Designing a minibinder against a bacterial DinB family protein

The surface that the binder covers lies mainly along a helix near the target's C terminus, where small and hydrophobic side chains sit among charged ones. It extends to the chain's tail and to neighbouring loops. The 88-residue binder lays its third helix along this surface, flanked by its fifth helix and terminal loop.

Target sequence: MSVPAILQTLRRSMDLYDELAAALPAHHLGSKLPGVPSNTVGEQLWCVVGARESYARAIAAGEWAGFACSLTAEDCRDAARIREALADSARALLEAMPPPAAPSPPEGAPAEEPEPPARTTQLLAVLEHEAAHQGQLIRYLYALRIPVPPGWKARYALD

Starting binder: SADAVLRRMGYRDLEDLVARVTDPVERRLAFIRMLEAGHIELARNPEVTVDDVVELLEEYGSKYAGYPDDPEAFARKLRFFRGEIPYI

Co-folded model of the target and the binder:
Amino acid sequence: MSVPAILQTLRRSMDLYDELAAALPAHHLGSKLPGVPSNTVGEQLWCVVGARESYARAIAAGEWAGFACSLTAEDCRDAARIREALADSARALLEAMPPPAAPSPPEGAPAEEPEPPARTTQLLAVLEHEAAHQGQLIRYLYALRIPVPPGWKARYALD
Amino acid sequence: SADAVLRRMGYRDLEDLVARVTDPVERRLAFIRMLEAGHIELARNPEVTVDDVVELLEEYGSKYAGYPDDPEAFARKLRFFRGEIPYI
Repeated sequence: MSVPAILQTLRRSMDLYDELAAALPAHHLGSKLPGVPSNTVGEQLWCVVGARESYARAIAAGEWAGFACSLTAEDCRDAARIREALADSARALLEAMPPPAAPSPPEGAPAEEPEPPARTTQLLAVLEHEAAHQGQLIRYLYALRIPVPPGWKARYALD
Repeated sequence: SADAVLRRMGYRDLEDLVARVTDPVERRLAFIRMLEAGHIELARNPEVTVDDVVELLEEYGSKYAGYPDDPEAFARKLRFFRGEIPYI
């Protein structure tokens, strides 16, 4: 999969989070998985925002400067604030990504086994984090009997 | 069993996935899809256990997908599947 295709997958992931945040009843931001230690739904979304903001800073600075999230603990219970932060963090992350230099491969170059470029590795790390939380949130949706949003049903073939 | 996770991804079993996906970037993407599919099967399929998913992720991640890049992050993902810590 190419860098443009990875970016398109990332944009689709961002749209899924926006859809969930808009559809989720606000009282479920405080809900946890029944019967196991867990964070809340709102804390899951807090982590998504914080990771995007932290990767945006890392890309802009050229180095990882640690995890930090602009949302407070109180914001994890605030549906409007979470929706705003999801939109803003997605924009910040996408804007931090400079276009790659796109040199043509040398004609006739032998097949190579390169390590992924550093930018591809960063994009895969972001996508992994996005995907991990989406999988985990599906467990919340099923355990709490929260209606699965239409885009999530289509993306994951869910009922 | 872990085969249900692989079938959700569109593969017969682990051998099928490994034979069909050989590019390093595609292997990292397959691991990412495996995280998603594993959670979905845990949520929906009583025949799939946490140990099934964890064993699959450990084997594919370490042998084929180039994990761990960050051993602590990888261990944290596995602990979360087992219910040992809150996700954060």

Every structure and outcome here is a prediction, with no measured affinity behind it. Each round makes replacements in the baseline, the best binder so far. Because they come in groups, any explanation is an inference.

Round 1, p.Val25Tyr/p.Phe31Met/p.Ile40Trp/p.Phe80Asn, is predicted to be very harmful. The variant has no reliable placement on the target. In the baseline, binder Ile40 nestles against target Ile138, Tyr156 and Leu158, where tryptophan may be too bulky. The smaller, polar Asn80 may also poorly replace the binder's ring against target Gln136.

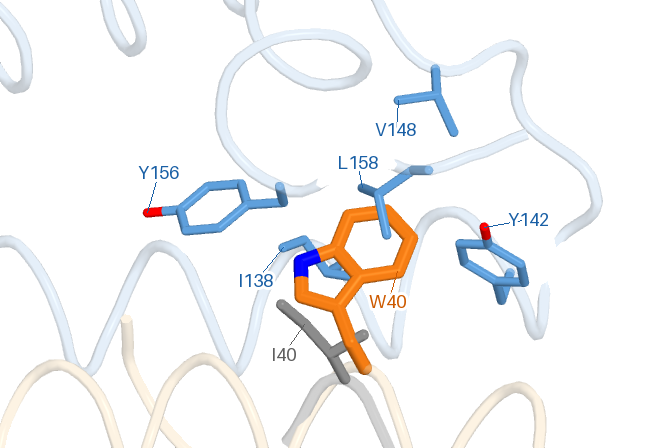
Binder p.Ile40Trp is overlaid on the baseline pose near target Ile138, Tyr156 and Leu158, with the old side chain gray, the new one orange and target residues blue. In every panel, a dashed line is a polar contact in that particular model; the text counts only contacts that most of the models share.

In round 2, p.His39Phe/p.Ile40Ala is predicted to be harmless, with no clear gain. Binder Phe39 keeps histidine's contacts with target Gly135 and Arg139 but not Gln136, while Ala40 reaches only target Tyr156. New packing by binder Leu42, Phe81 and Ile88 may compensate. The baseline stays.

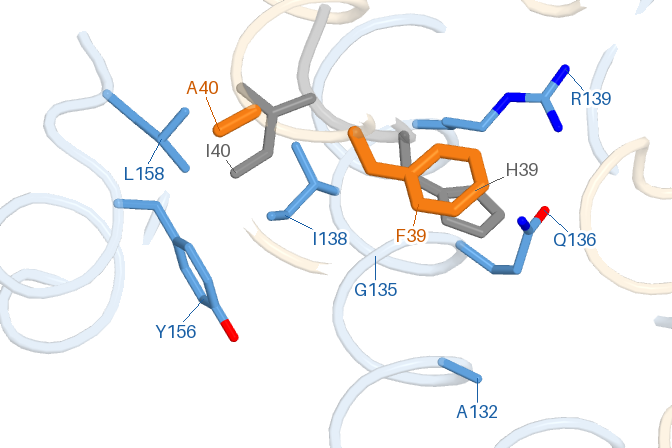
Binder p.His39Phe/p.Ile40Ala is shown with target Gly135, Gln136, Ile138, Arg139, Tyr156 and Leu158.

Round 3 brings p.Arg28Leu/p.His39Tyr/p.Arg44Tyr/p.Tyr67His, and the predicted harm is large. No dependable complex emerges. Binder Arg44 normally lies against target Tyr142 and Leu158, hydrogen-bonds to the Ala157 backbone and forms a salt bridge with Asp159. Tyrosine cannot supply that charge, which is one plausible cause.

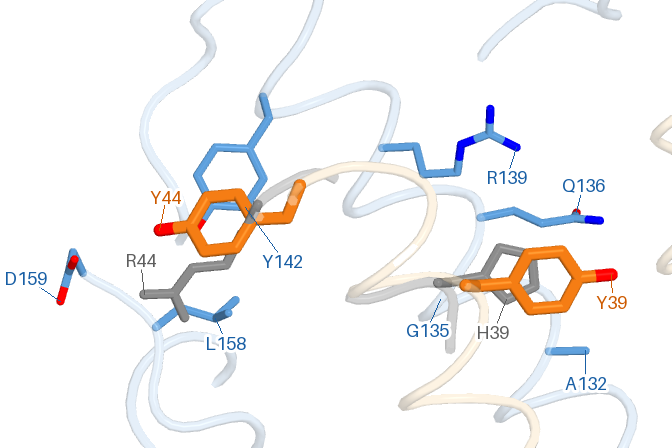
Binder p.His39Tyr/p.Arg44Tyr is shown with target Gln136, Arg139, Tyr142 and Asp159.

The set in round 4, p.Glu26Pro/p.Arg28Lys/p.Phe31Met/p.Leu42Lys, is predicted to be severely harmful. Its position on the target is uncertain. Proline replaces the binder glutamate that bonds to the backbone of target Met1 and could strain the third helix, while binder Lys42 would put positive charge near target Arg139.

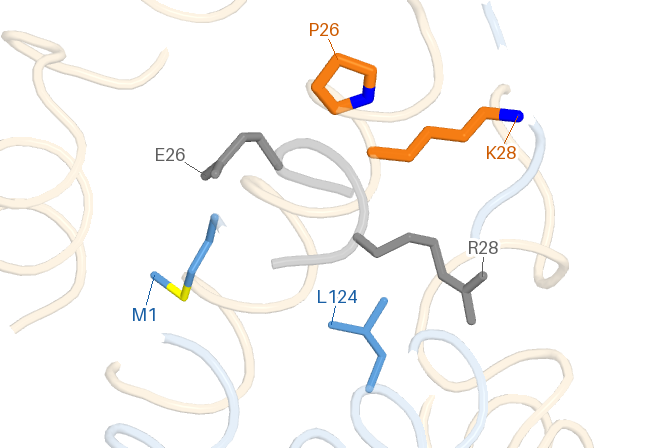
Binder p.Glu26Pro/p.Arg28Lys is overlaid on the baseline pose beside target Met1 and Leu124.

For p.Leu29Phe/p.Leu35Lys/p.Glu36Lys/p.Gly83Trp in round 5, the prediction is strongly harmful. The binder finds no convincing fit. Its Glu36 ordinarily pairs with target Arg155 and hydrogen-bonds to Tyr156, so lysine there could turn attraction into repulsion. Larger side chains at binder positions 29 and 83 may add crowding.

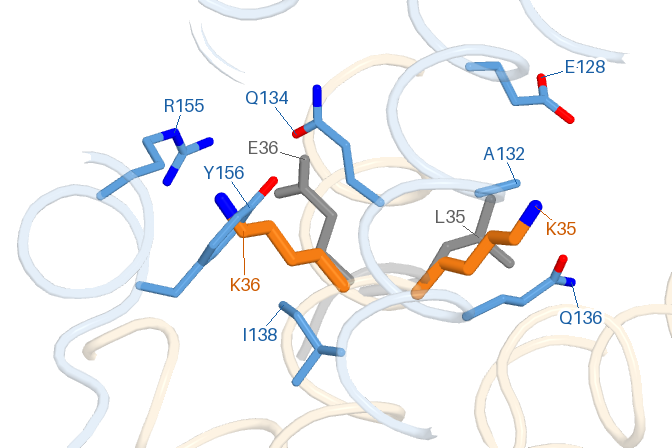
Binder p.Leu35Lys/p.Glu36Lys is overlaid on the baseline pose near target Glu128, Arg155 and Tyr156.

Round 6, p.Ile32Lys/p.Ile40Met, is predicted to do great harm. The arrangement of the chains is left in doubt. Binder Ile32 rests on target Leu127 and Glu128, and partly burying a lysine there may cost more than the nearby acid repays. Binder Met40 stays hydrophobic but changes shape.

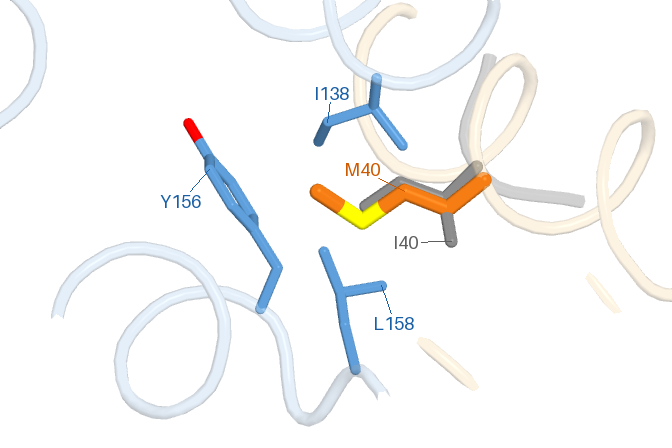
Binder p.Ile40Met is overlaid on the baseline pose among target Ile138, Tyr156 and Leu158.

In round 7, p.Arg8Met/p.Leu35Lys/p.Tyr87Phe/p.Ile88Phe is predicted to be highly harmful. Binder Lys35 gains a salt bridge to target Glu128, but Met8 loses arginine's bond to the target Tyr156 backbone. Binder Phe87 trades packing on target His133 and Gln136 for a backbone bond to Asn39, and Phe88 only grazes target Trp46, where isoleucine packed. A new salt bridge evidently does not guarantee improvement.

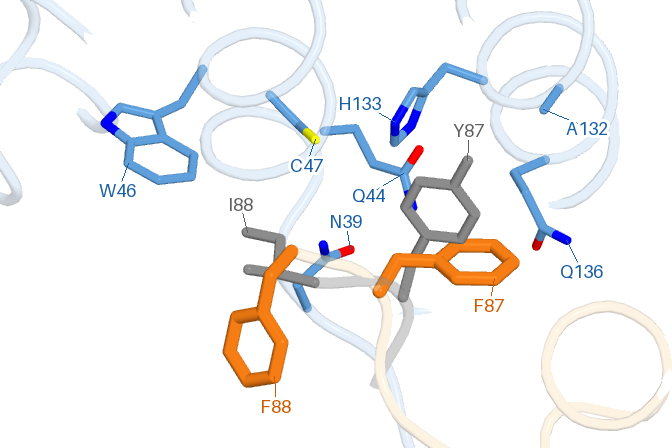
Binder p.Tyr87Phe/p.Ile88Phe is shown with target Asn39, Trp46, His133 and Gln136.

A large harmful effect is predicted for round 8, p.Val25Trp/p.Arg28Leu. Binder Trp25 adds target Leu124 to valine's contact with Thr120, and binder Leu28 still meets that leucine. Further along, however, binder Leu29, Ile32 and Leu35 lose contact with target Leu124, Leu127 and Glu128, respectively. The new pair may disturb how the helix sits.

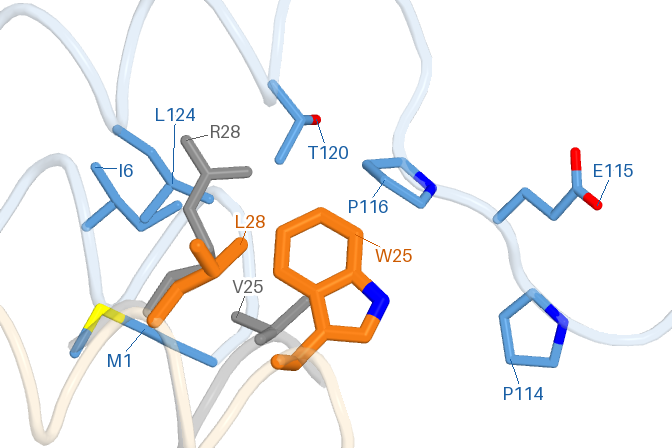
Binder p.Val25Trp/p.Arg28Leu is shown with target Met1, Thr120 and Leu124.

Round 9 introduces p.Arg44Met/p.Lys77Asn/p.Phe81Glu/p.Tyr87Phe and is predicted to be very harmful. No trustworthy binding arrangement results. Binder Arg44 and Lys77 form salt bridges with target Asp159 and Glu128, respectively, and their neutral substitutes cannot do the same.

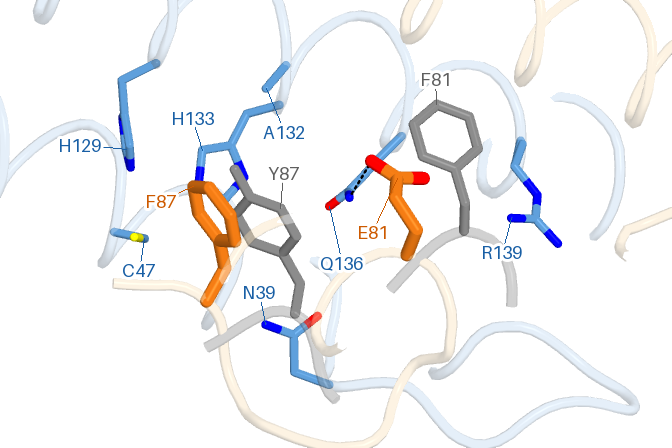
Binder p.Phe81Glu/p.Tyr87Phe is shown with target His133, Gln136 and Arg139.

With p.Arg44Asp/p.Pro86Gln, round 10 is predicted to be severely harmful. The modelled placement is unreliable. Binder Asp44 would present a short, acidic side chain toward target Asp159, while Gln86 removes the rigid binder proline that lies against target Ser38 and Asn39.

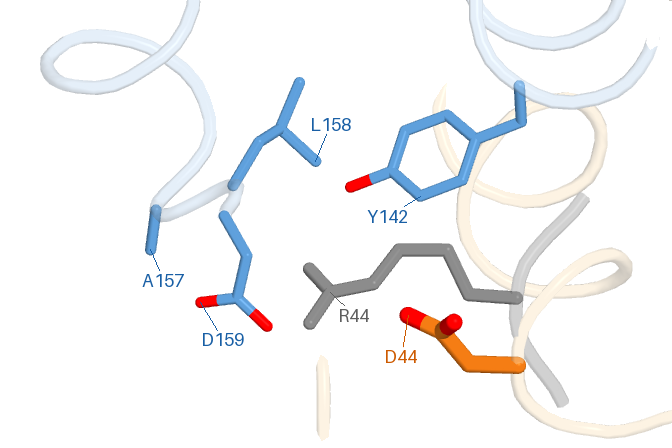
Binder p.Arg44Asp is overlaid on the baseline pose near target Tyr142, Ala157, Leu158 and Asp159.

In round 11, p.Tyr67Phe/p.Phe80Leu/p.Ile85Leu/p.Pro86Lys is predicted to be harmful by a wide margin. Without its hydroxyl, binder residue 67 loses the hydrogen bond to target Glu128. Binder Leu80 and Lys86 only brush target Gln136 and Asn39, where their predecessors packed, and binder Leu85 makes no lasting contact. This flank appears to loosen.

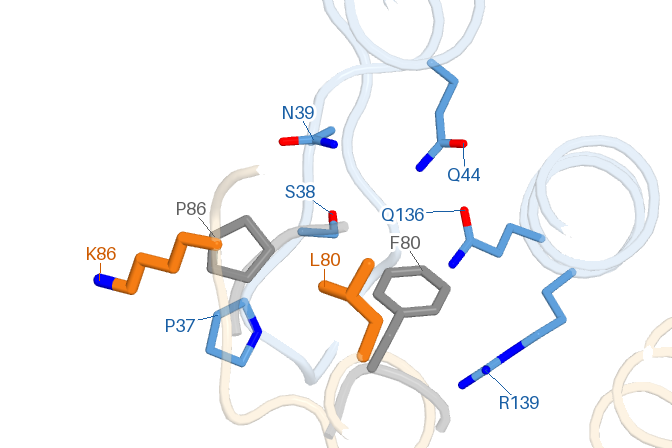
Binder p.Phe80Leu/p.Pro86Lys is shown with target Ser38, Asn39, Gln136 and Arg139.

Round 12, p.Arg8Met/p.Glu36Gln, is predicted to be harmless, essentially a tie. Binder Met8 gives up the bond to the target Tyr156 backbone. Binder Gln36 loses the salt bridge to target Arg155 but still packs against Ala131 and Tyr156 and hydrogen-bonds to the latter. Shape and hydrogen bonding may matter more here than negative charge. The starting design remains the baseline.

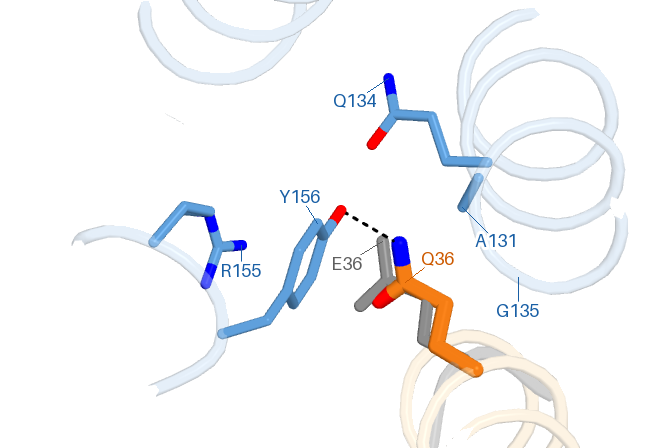
Binder p.Glu36Gln is shown with target Ala131, Arg155 and Tyr156.

The pair in round 13, p.Glu36Gly/p.Ile88His, is predicted to be strongly harmful. Glycine removes the binder's side-chain interactions with target Ala131, Arg155 and Tyr156 and may weaken the helix. Binder His88 exchanges packing on target Trp46 for a backbone bond to His133, and binder Phe80 leaves target Gln136. New contacts from binder Val25 and Tyr87 apparently cannot compensate.

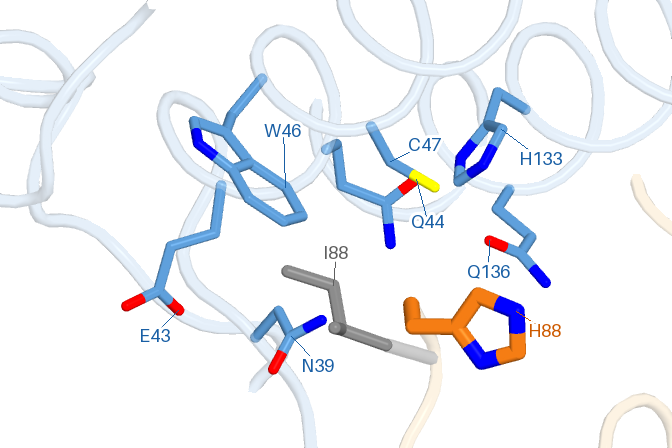
Binder p.Ile88His is shown with target Trp46, His133 and Gln136.

For round 14, p.Lys77Glu/p.Phe81Leu, the predicted harm is large. Binder Glu77 loses lysine's salt bridge to target Glu128 and merely skims Ala132 and Gln136. Binder Leu81 touches target Arg139 as lightly as phenylalanine does, making the charge reversal the likelier cause.

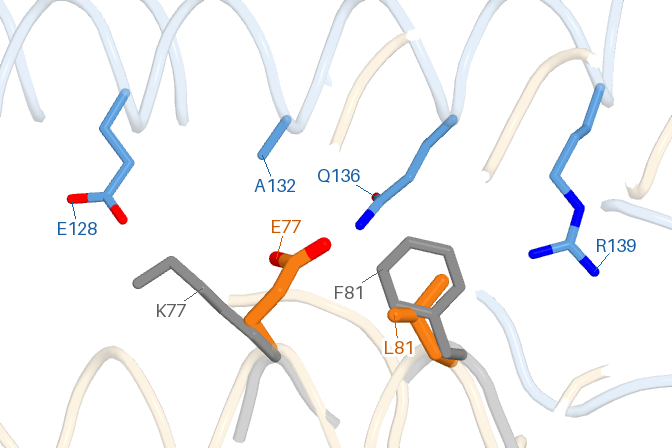
Binder p.Lys77Glu/p.Phe81Leu is shown with target Glu128, Ala132, Gln136 and Arg139.

Round 15, p.Asp3Glu/p.Glu26Val, is predicted to be helpful. Binder position 3, in the first helix, has no persistent target contact before or after, and Val26 loses glutamate's packing and hydrogen bond with target Met1. The contacts do not explain the gain. Both replacements enter the baseline.

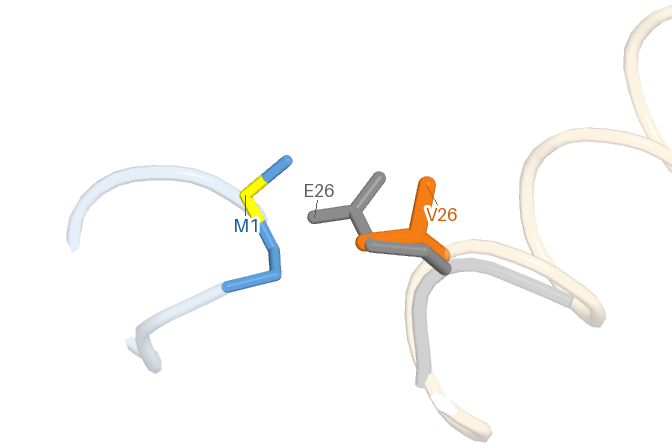
Binder p.Glu26Val is shown beside target Met1.

In round 16, p.Val26Glu/p.His39Gln/p.Ala75Glu/p.Ile85Gly is predicted to be helpful. Binder Glu26 regains its contacts with target Met1. Binder Gln39, like histidine in this baseline, packs against target Gly135, Gln136 and Arg139 and hydrogen-bonds to the arginine. Binder positions 75 and 85 make no stable target contact either way.

Elsewhere, binder Leu35 and Leu42 gain packing on target Ala132 and Arg139, respectively, and binder Phe80 gains a backbone bond to target Gln136. Binder Arg8 loses its hydrogen bond, while binder Arg33 no longer lies near the like charge of target Arg155. Better overall seating may explain the gain, though no single replacement can be credited. This variant becomes the baseline.

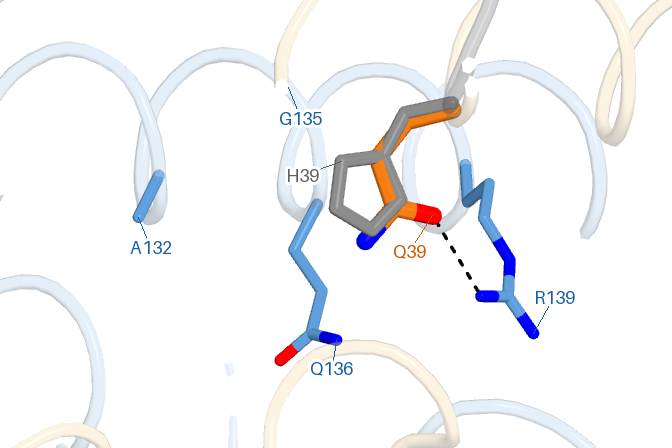
Binder p.His39Gln is shown with target Ala132, Gly135, Gln136 and Arg139.

Round 17, p.Glu36Met/p.Tyr67Asn/p.Phe80Met/p.Phe81Leu, is predicted to be plainly harmful. Binder Met36 packs more widely but loses the polar links to target Arg155 and Tyr156. Binder Asn67 no longer reaches target Glu128, and binder Tyr87 also leaves that acid. Binder Met80 drops contacts with target Gln44 and Ala132, whereas binder Leu81 preserves a backbone bond to target Arg139. The added packing seems not to repay these losses, and the baseline stands.

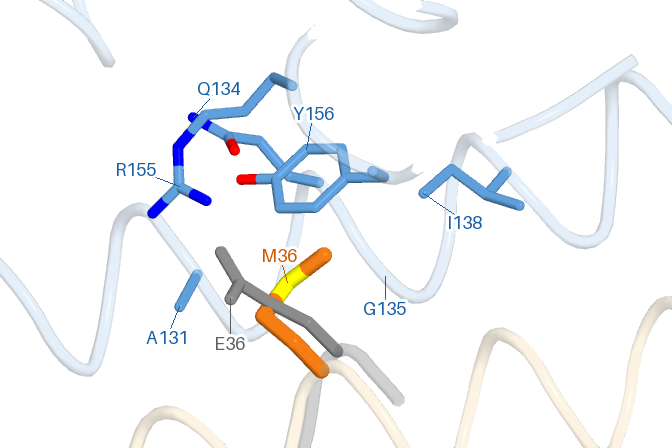
Binder p.Glu36Met is shown with target Ala131, Gln134, Gly135, Arg155 and Tyr156.

For p.Val25Phe/p.Arg28Lys/p.Ile40Val/p.Lys77Tyr in round 18, the prediction is very harmful. The variant cannot be placed with confidence. In this baseline, binder Arg28 and Lys77 both form salt bridges with target Glu128. Tyrosine removes one of those charges and lysine shortens the other's reach, while binder Val40 offers less hydrophobic surface.

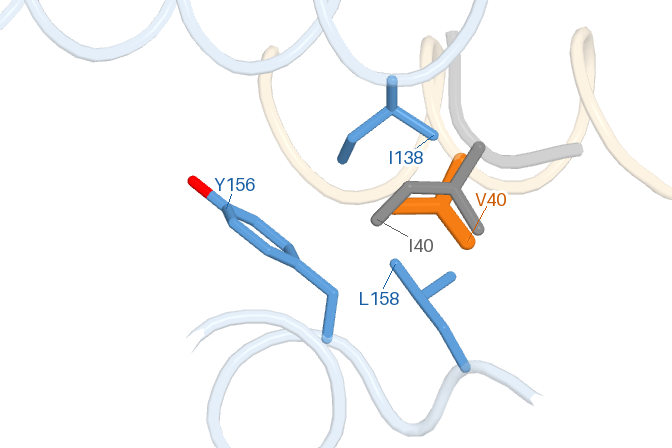
Binder p.Ile40Val is shown with target Ile138, Tyr156 and Leu158.

The best design overall comes from round 16 and carries p.Asp3Glu/p.His39Gln/p.Ala75Glu/p.Ile85Gly, with binder Glu26 restored. It is predicted to be far better than the start, and its interface is modelled with confidence.

Final binder: SAEAVLRRMGYRDLEDLVARVTDPVERRLAFIRMLEAGQIELARNPEVTVDDVVELLEEYGSKYAGYPDDPEAFERKLRFFRGEGPYI

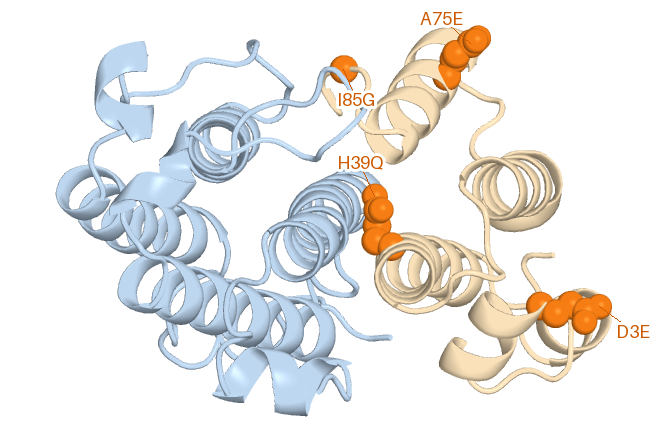
The whole final complex shows the target in pale blue, the binder in pale orange and side chains that differ from the start as orange spheres.

The predictions favor a binder whose third helix presents hydrophobic Leu29, Ile32 and Ile40 toward target Leu124, Leu127 and the Ile138, Tyr156 and Leu158 patch, respectively, although alanine at 40 is tolerated alongside Phe39. They favor glutamate or glutamine at binder position 36 to hydrogen-bond with target Tyr156, and binder Arg44 to span target Tyr142, Leu158 and Asp159. Binder Gln39 fits beside target Arg139, and the ring of binder Phe80 covers the area around target Gln136. Target Glu128 appears best served by positive charges at binder positions 28 and 77 and tyrosines at 67 and 87.

Because replacements are never tested singly, the cautions are tentative. The predictions argue against bulky rings at binder position 25, lysine at 32 or 35, reversed charges at 36, 44 or 77, and trading the interface's hydrogen bonds for hydrophobic contact alone.